The target was threonine dehydratase from Bacillus solimangrovi.

Target sequence: MEYSLNCKNSALPCQVIVDEDNGRFMLRNADTSGEYFNSLEQMVLWIQENWHNEDFHDPAEFQQMCKALKGAVHL

Starting antibody Fv (each chain numbered sequentially; H: marks heavy, L: light, and target residues have no prefix): VH: QVQLVQSGAELKKPGSSVKVSCKASGYDITLYFNNWVKQAPGQGLEWIGRIFGLYDSIHYNQDFKDKATLTVDKSTNTAYMELSSLRSEDTAVYYCARADQGVFEDWGQGTLVTVSS VL: DIQMTQSPSTLSASVGDRVTITCKASENIKSRLSWYQQKPGKAPKLLIYGASTLQTGVPSRFSGSGSGTDFTLTISSLQPDDFATYYCGQSYRRTTTFGQGTKVEVK

In silico complex, binder last:
């Protein structure tokens, strides 16, 4: 799974990559800084702490991604 | 439908402890920060702390770190707050709340804890 | 800790009035500010998050503005259901702090 979200105050999107088959969970902030996680659960926690609705031009798109990631934790 | 149901009112003596429960329905409690808030009689809201149950990531208001202990039981989908060494100033209504990105969208009905000799 | 200062502490108003409540943060919290309404004997209810976004189901007479340190909740035309206590709350980092509250009461 890959997501690209348009962030306020940046020309660069925030990106999320979830590759469960290879155990790769990573994201990139609008300032190009990156985070790598050992699990989807760790990624979900980090997003809950560090990303907010008001950081994105389309908060609904962000909320949809969060729901999808949380749903994948249960699978 | 998201719902948080708290345990009933408690009457306690000074020096005792109390454990307040907050049972969640409609979502997995471990996938959100669950928050606790104190409201003393006639007073405002005071944040106690929060817990992300999946990794026991816990953050306390410094004023409560030696007073409150937060836990989550995934098997019952229930958050708990234990208050120790109760004193009269611990008399308050205590709320649990589910936060999404630090926004308290859903609140329990509150639990009155009364501490009197 | 980030302190939140609300003004006024108490406000007397009539139905139809425009009501303005302010909240000031002790440091820059960007737009990480929510507004809550509480009626006696009930839990708080979320009205606004991200400083200006209305929660689903909240009447459009409520609006929020501000960023950084200075924030405002406005009720454009006060209704009978709006007599309550209002709190701002910030969650900029790993902690939350609330303003002391503003009681809006019948004039």

All structures and outcomes below came from computer prediction rather than measurement, and real binding may differ.

## Mutant 1: H:Gln101Asn

H:Gln101, in CDR-H3, hydrogen-bonded to target Gln48 and lay against His52 and Phe62. Shortening it to asparagine was expected to help, and this mutant became the working design. H:Asn101 kept those contacts, nestled against Gln48 and Trp51, and added hydrogen bonds to the backbone of Ile47 and Trp51. Removing one methylene probably aligned the amide with the target's main chain.

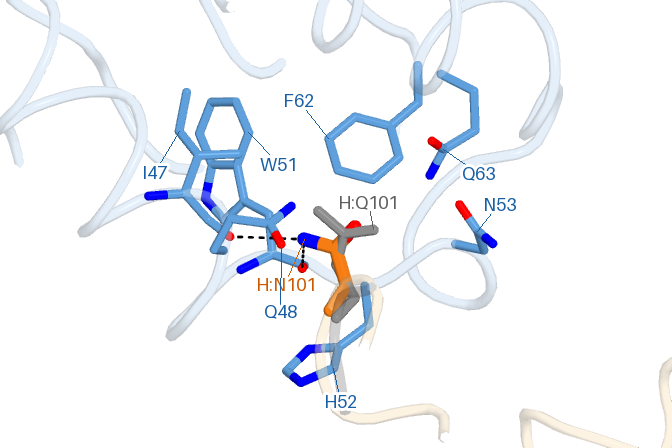
H:Gln101Asn, with the old side chain gray, the new one orange, and target residues including Ile47, Gln48 and Trp51 blue. In every panel, a dashed line is a polar contact in that particular model; the text goes by what most predictions agree on, which may be fewer bonds.

## Mutant 2: L:Arg32Lys

In CDR-L1, L:Arg32 formed salt bridges with Glu54 and Asp55, and both touched and hydrogen-bonded to His52. The lysine mutant was expected to be a much weaker binder and was dropped. It could not be placed reliably on the target. Since the charge was preserved, arginine's reach and flat guanidinium group may have mattered.

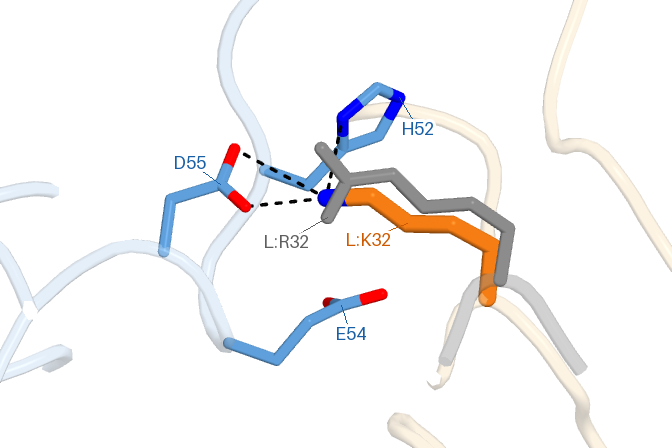
L:Arg32Lys beside target His52, Glu54 and Asp55.

## Mutant 3: H:Leu54Tyr

H:Leu54, in CDR-H2, rested against Glu41. Tyrosine here was expected to hurt badly, so leucine stayed. No dependable binding geometry emerged, though a long, rigid aromatic side chain may have been hard to accommodate.

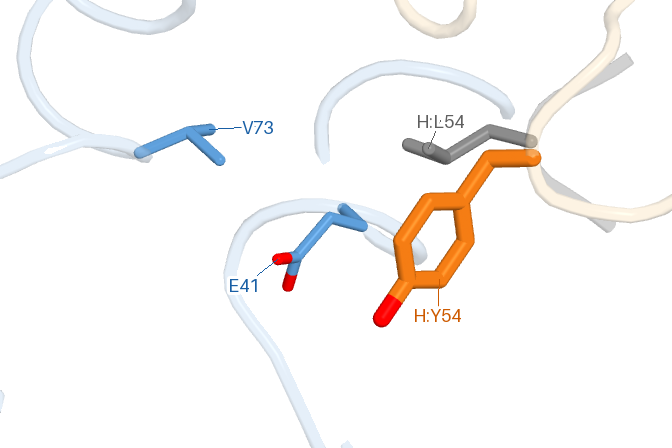
H:Leu54Tyr with target Glu41 and Val73.

## Mutant 4: H:Leu31Gln + H:Asp100Thr

H:Leu31, in CDR-H1, contacted Lys70, Val73 and His74, while H:Asp100, in CDR-H3, hydrogen-bonded to Gln48. Replacing both was expected to give a far weaker binder, and neither substitution was kept. The modelled complex was uncertain. Losing a hydrophobic contact, a negative charge or both could have been responsible.

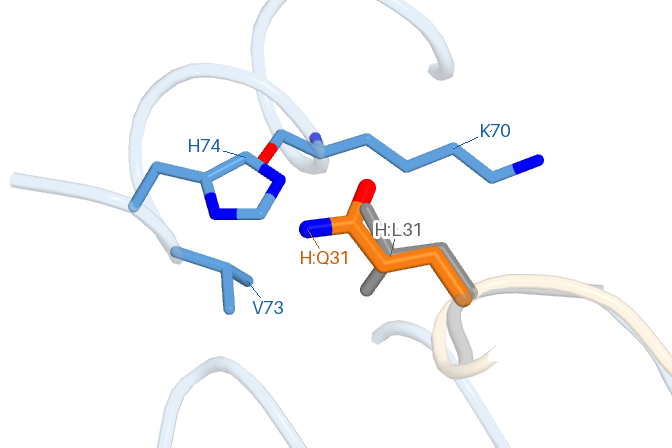
H:Leu31Gln, overlaid on the working design's pose, with target Lys70, Val73 and His74.

## Mutant 5: H:Phe52Ile

The ring of H:Phe52, in CDR-H2, lay against Leu45 on a target helix. Exchanging it for isoleucine was expected to hurt greatly, and phenylalanine remained. The prediction gave no trustworthy arrangement of the partners. A smaller, beta-branched side chain perhaps could not replace the ring's broad surface.

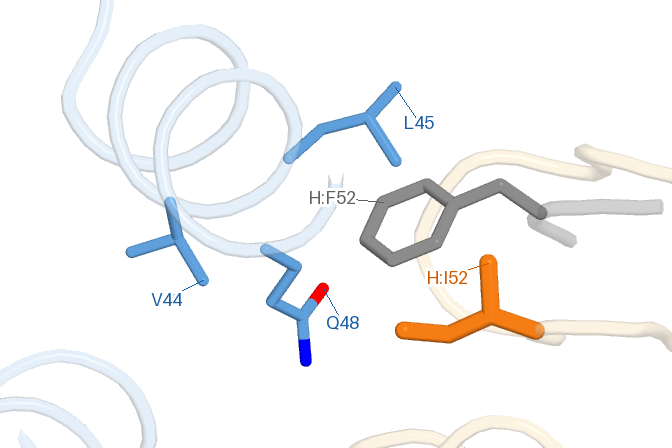
H:Phe52Ile near target Val44, Leu45 and Gln48.

## Mutant 6: H:Tyr32Arg + L:Ser31Thr

H:Tyr32, in CDR-H1, leaned on Lys70 and hydrogen-bonded to it, whereas L:Ser31, in CDR-L1, only grazed Glu54. The double mutant was expected to be a much weaker binder and was set aside. Its position on the target was unresolved. Arginine beside Lys70 might have caused charge repulsion, but neither substitution was tested alone.

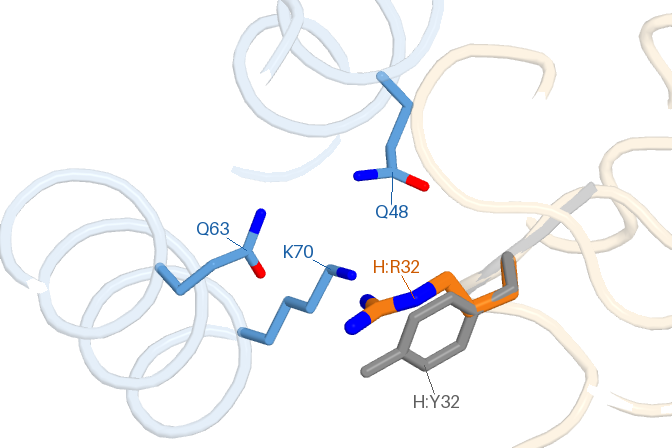
H:Tyr32Arg, overlaid on the working design's pose, with target Gln48, Gln63 and Lys70.

## Mutant 7: H:Tyr55Glu

H:Tyr55, in CDR-H2, hydrogen-bonded to Ser39 and touched Glu41, Gln42 and Leu45. With glutamate instead, the antibody was expected to be a stronger binder, and it became the working design. H:Glu55 retained only the contacts with Glu41 and Leu45. The contacts did not explain the gain, since a hydrogen bond vanished and one acidic residue now adjoined another.

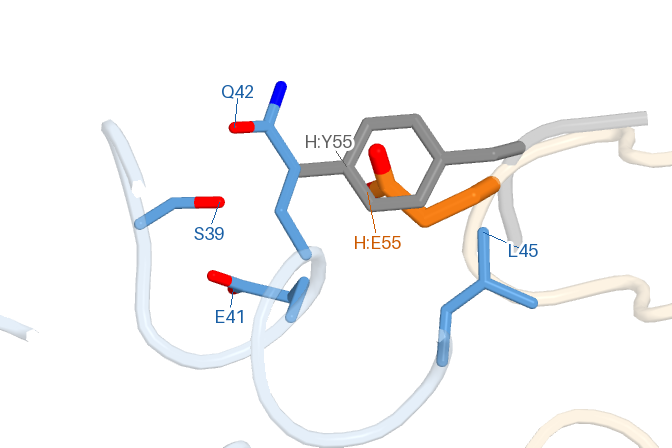
H:Tyr55Glu with target Ser39, Glu41, Gln42 and Leu45.

## Mutant 8: H:Ala99Ser

H:Ala99, in CDR-H3, made only glancing contact with Gln48. Serine was expected to make little difference, so alanine was retained. H:Ser99 likewise just brushed Gln48, suggesting that its hydroxyl found no useful partner on the target.

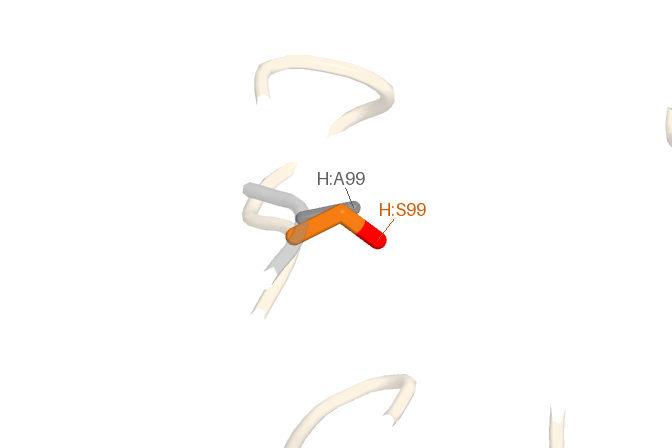
H:Ala99Ser, with no target residue close enough to draw.

## Mutant 9: H:Phe52Leu

Leucine next replaced H:Phe52, which still sat against Leu45. A far weaker binder was expected, and the working design was unchanged. As with isoleucine, no reliable complex resulted. Because leucine lacks a beta branch, the missing ring seemed the likelier cause in both cases.

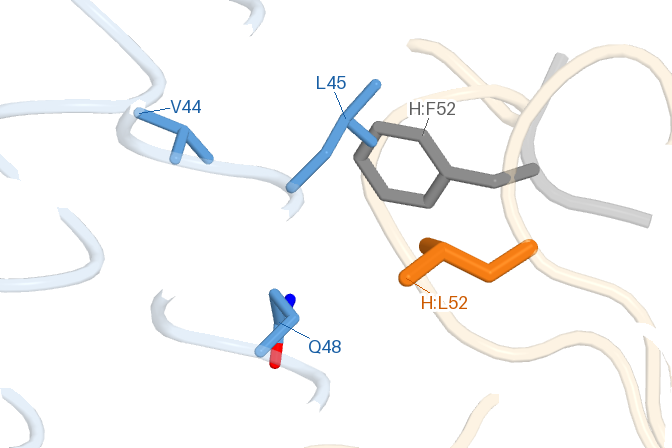
H:Phe52Leu near target Val44, Leu45 and Gln48.

## Mutant 10: H:Ser57Val + L:Thr96Asn

H:Ser57, in CDR-H2, touched Leu45, while L:Thr96, in CDR-L3, had no persistent contact with the target. Together the substitutions were expected to help, and both entered the working design. H:Val57 still met Leu45, L:Asn96 found no steady target partner, and H:Asn101 gained a hydrogen bond to Gln63. Valine plausibly suited the nonpolar Leu45 better than serine did, but an indirect light-chain effect could not be excluded.

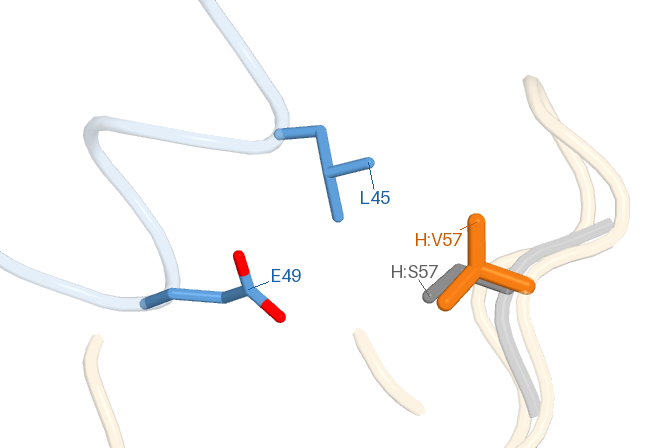
H:Ser57Val with target Leu45 and Glu49.

## Mutant 11: H:Leu54Tyr

This substitution recurred in the updated working design, where H:Leu54 touched both Glu41 and Val73. It was again expected to hurt severely and was discarded. H:Tyr54 contacted only Glu41. Its neighbor H:Glu55 exchanged contact with Glu41 for a hydrogen bond to Gln42, and H:Asn101 lost its hydrogen bond to Gln48. The bulky ring apparently disturbed the fit well beyond its own site.

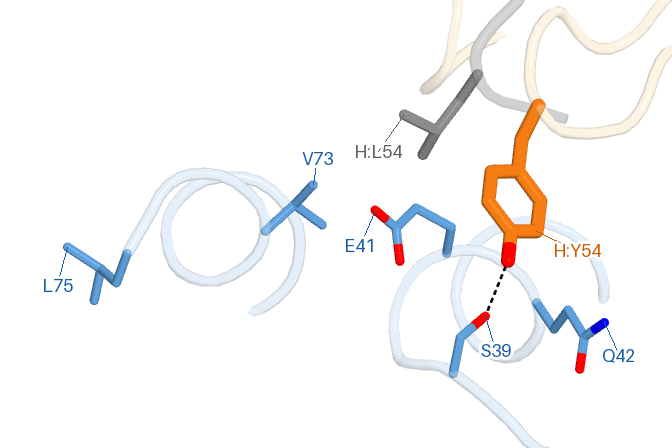
H:Leu54Tyr among target residues including Glu41, Gln42 and Val73.

## Mutant 12: H:Phe104Ile

H:Phe104, in CDR-H3, did not consistently touch the target. The isoleucine mutant was expected to be a stronger binder and took over as the working design. H:Ile104 made no lasting target contact either, but H:Phe52 now pressed against Gln48, while H:Asn101 ceased to pack there. Any benefit was probably indirect, perhaps through the seating of the loop.

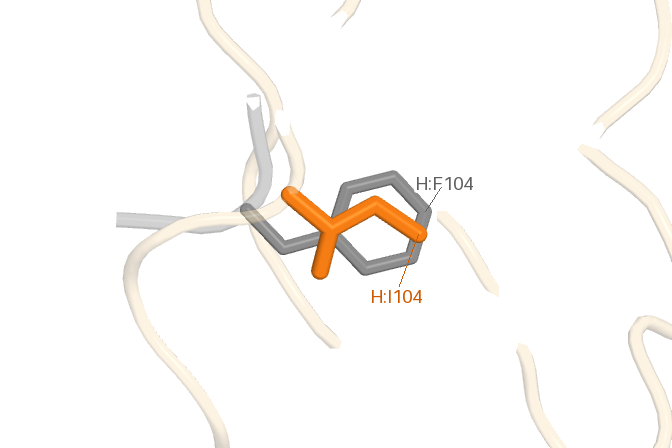
H:Phe104Ile, with no target residue near enough to show.

## Mutant 13: H:Phe52Met

H:Phe52 now contacted both Leu45 and Gln48. Methionine was expected to hurt and was not adopted. It preserved both contacts, while H:Leu54 shifted from Val73 to Val44. The flexible chain could reach the same partners but probably fitted them less well than a flat ring, consistent with the isoleucine and leucine mutants.

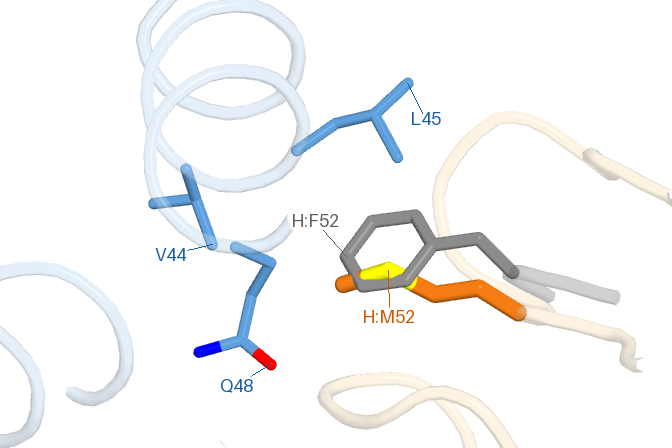
H:Phe52Met near target Val44, Leu45 and Gln48.

## Mutant 14: H:Asp100Glu

H:Asp100 hydrogen-bonded to Gln48 and formed a salt bridge with Lys70. Lengthening it to glutamate was expected neither to help nor to hurt appreciably, and aspartate stayed. H:Glu100 lost both interactions and merely skimmed Gln48 and Gln63. Those bonds may have contributed little overall, as can happen when water competes for polar groups.

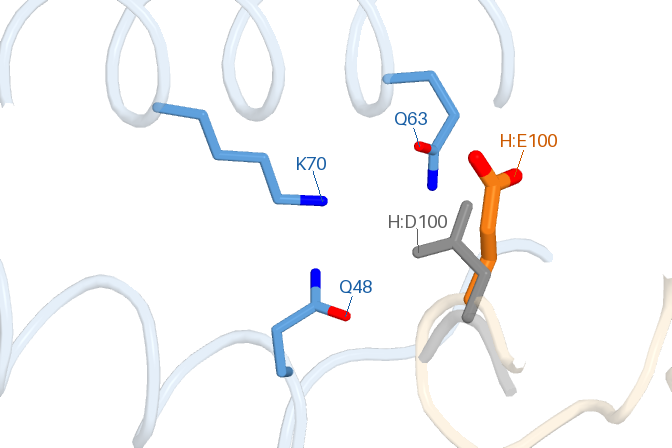
H:Asp100Glu with target Gln48, Gln63 and Lys70.

## Mutant 15: L:Arg32Phe

L:Arg32 lay against His52 and paired with Glu54 and Asp55. Phenylalanine was expected to make a weaker binder, so arginine was kept. The ring touched His52 and Glu54 without forming salt bridges, and H:Phe52 gained contact with Val44. Taken with the lysine mutant, this suggested that the site preferred a group both flat and positively charged.

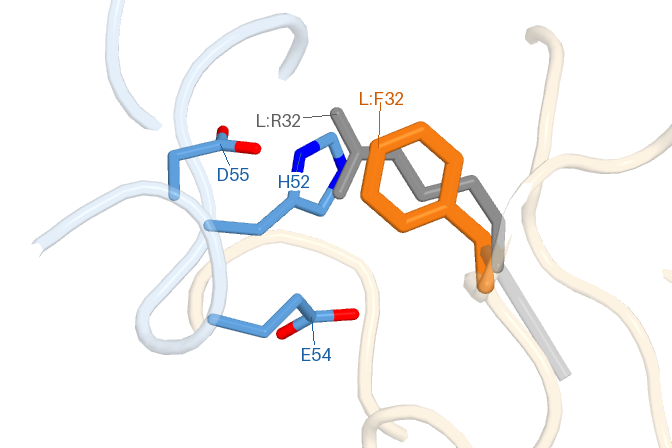
L:Arg32Phe beside target His52, Glu54 and Asp55.

## The resulting design

The best design was mutant 12, carrying H:Tyr55Glu + H:Ser57Val + H:Gln101Asn + H:Phe104Ile + L:Thr96Asn. It was expected to be a much stronger binder than the starting antibody, and its interface was predicted with confidence.

Final sequence: VH: QVQLVQSGAELKKPGSSVKVSCKASGYDITLYFNNWVKQAPGQGLEWIGRIFGLEDVIHYNQDFKDKATLTVDKSTNTAYMELSSLRSEDTAVYYCARADNGVIEDWGQGTLVTVSS VL: DIQMTQSPSTLSASVGDRVTITCKASENIKSRLSWYQQKPGKAPKLLIYGASTLQTGVPSRFSGSGSGTDFTLTISSLQPDDFATYYCGQSYRRTNTFGQGTKVEVK

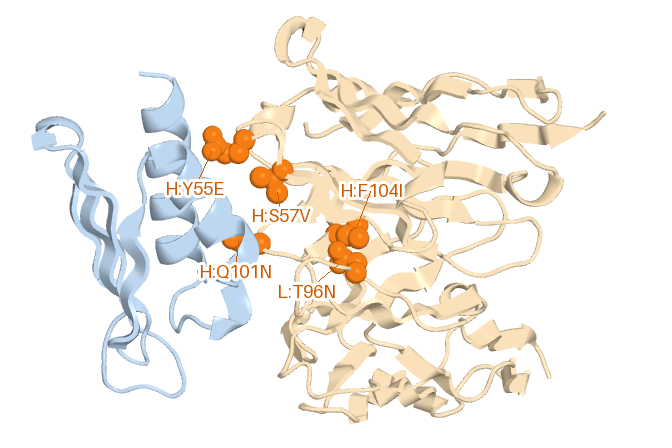
The whole final complex, with the target pale blue, the binder pale orange, and side chains that differ from the start as orange spheres.

## What the predictions favored

Against the target helix bearing Leu45 and Gln48, the predictions favored an aromatic ring at H:Phe52, with leucine rather than bulky tyrosine at H:Leu54. They preferred the short amide of H:Asn101 for reaching the backbone of Ile47 and Trp51, and the guanidinium of L:Arg32 for the patch formed by His52, Glu54 and Asp55.

H:Leu31 and H:Tyr32 covered the region around Lys70, although each was changed only in a double mutant. H:Val57 and L:Asn96 were likewise supported only as a pair. H:Glu55 and H:Ile104 were each preferred to a larger aromatic residue, for reasons their own contacts did not reveal. H:Arg50 and L:Arg94 formed salt bridges with Glu49 in the final model but were never varied, and either acidic side chain was tolerated at H:Asp100.

The predictions argued most clearly against replacing H:Phe52 with a nonaromatic hydrophobic residue, enlarging H:Leu54 to tyrosine, or exchanging L:Arg32 for a side chain offering only its charge or only its flatness.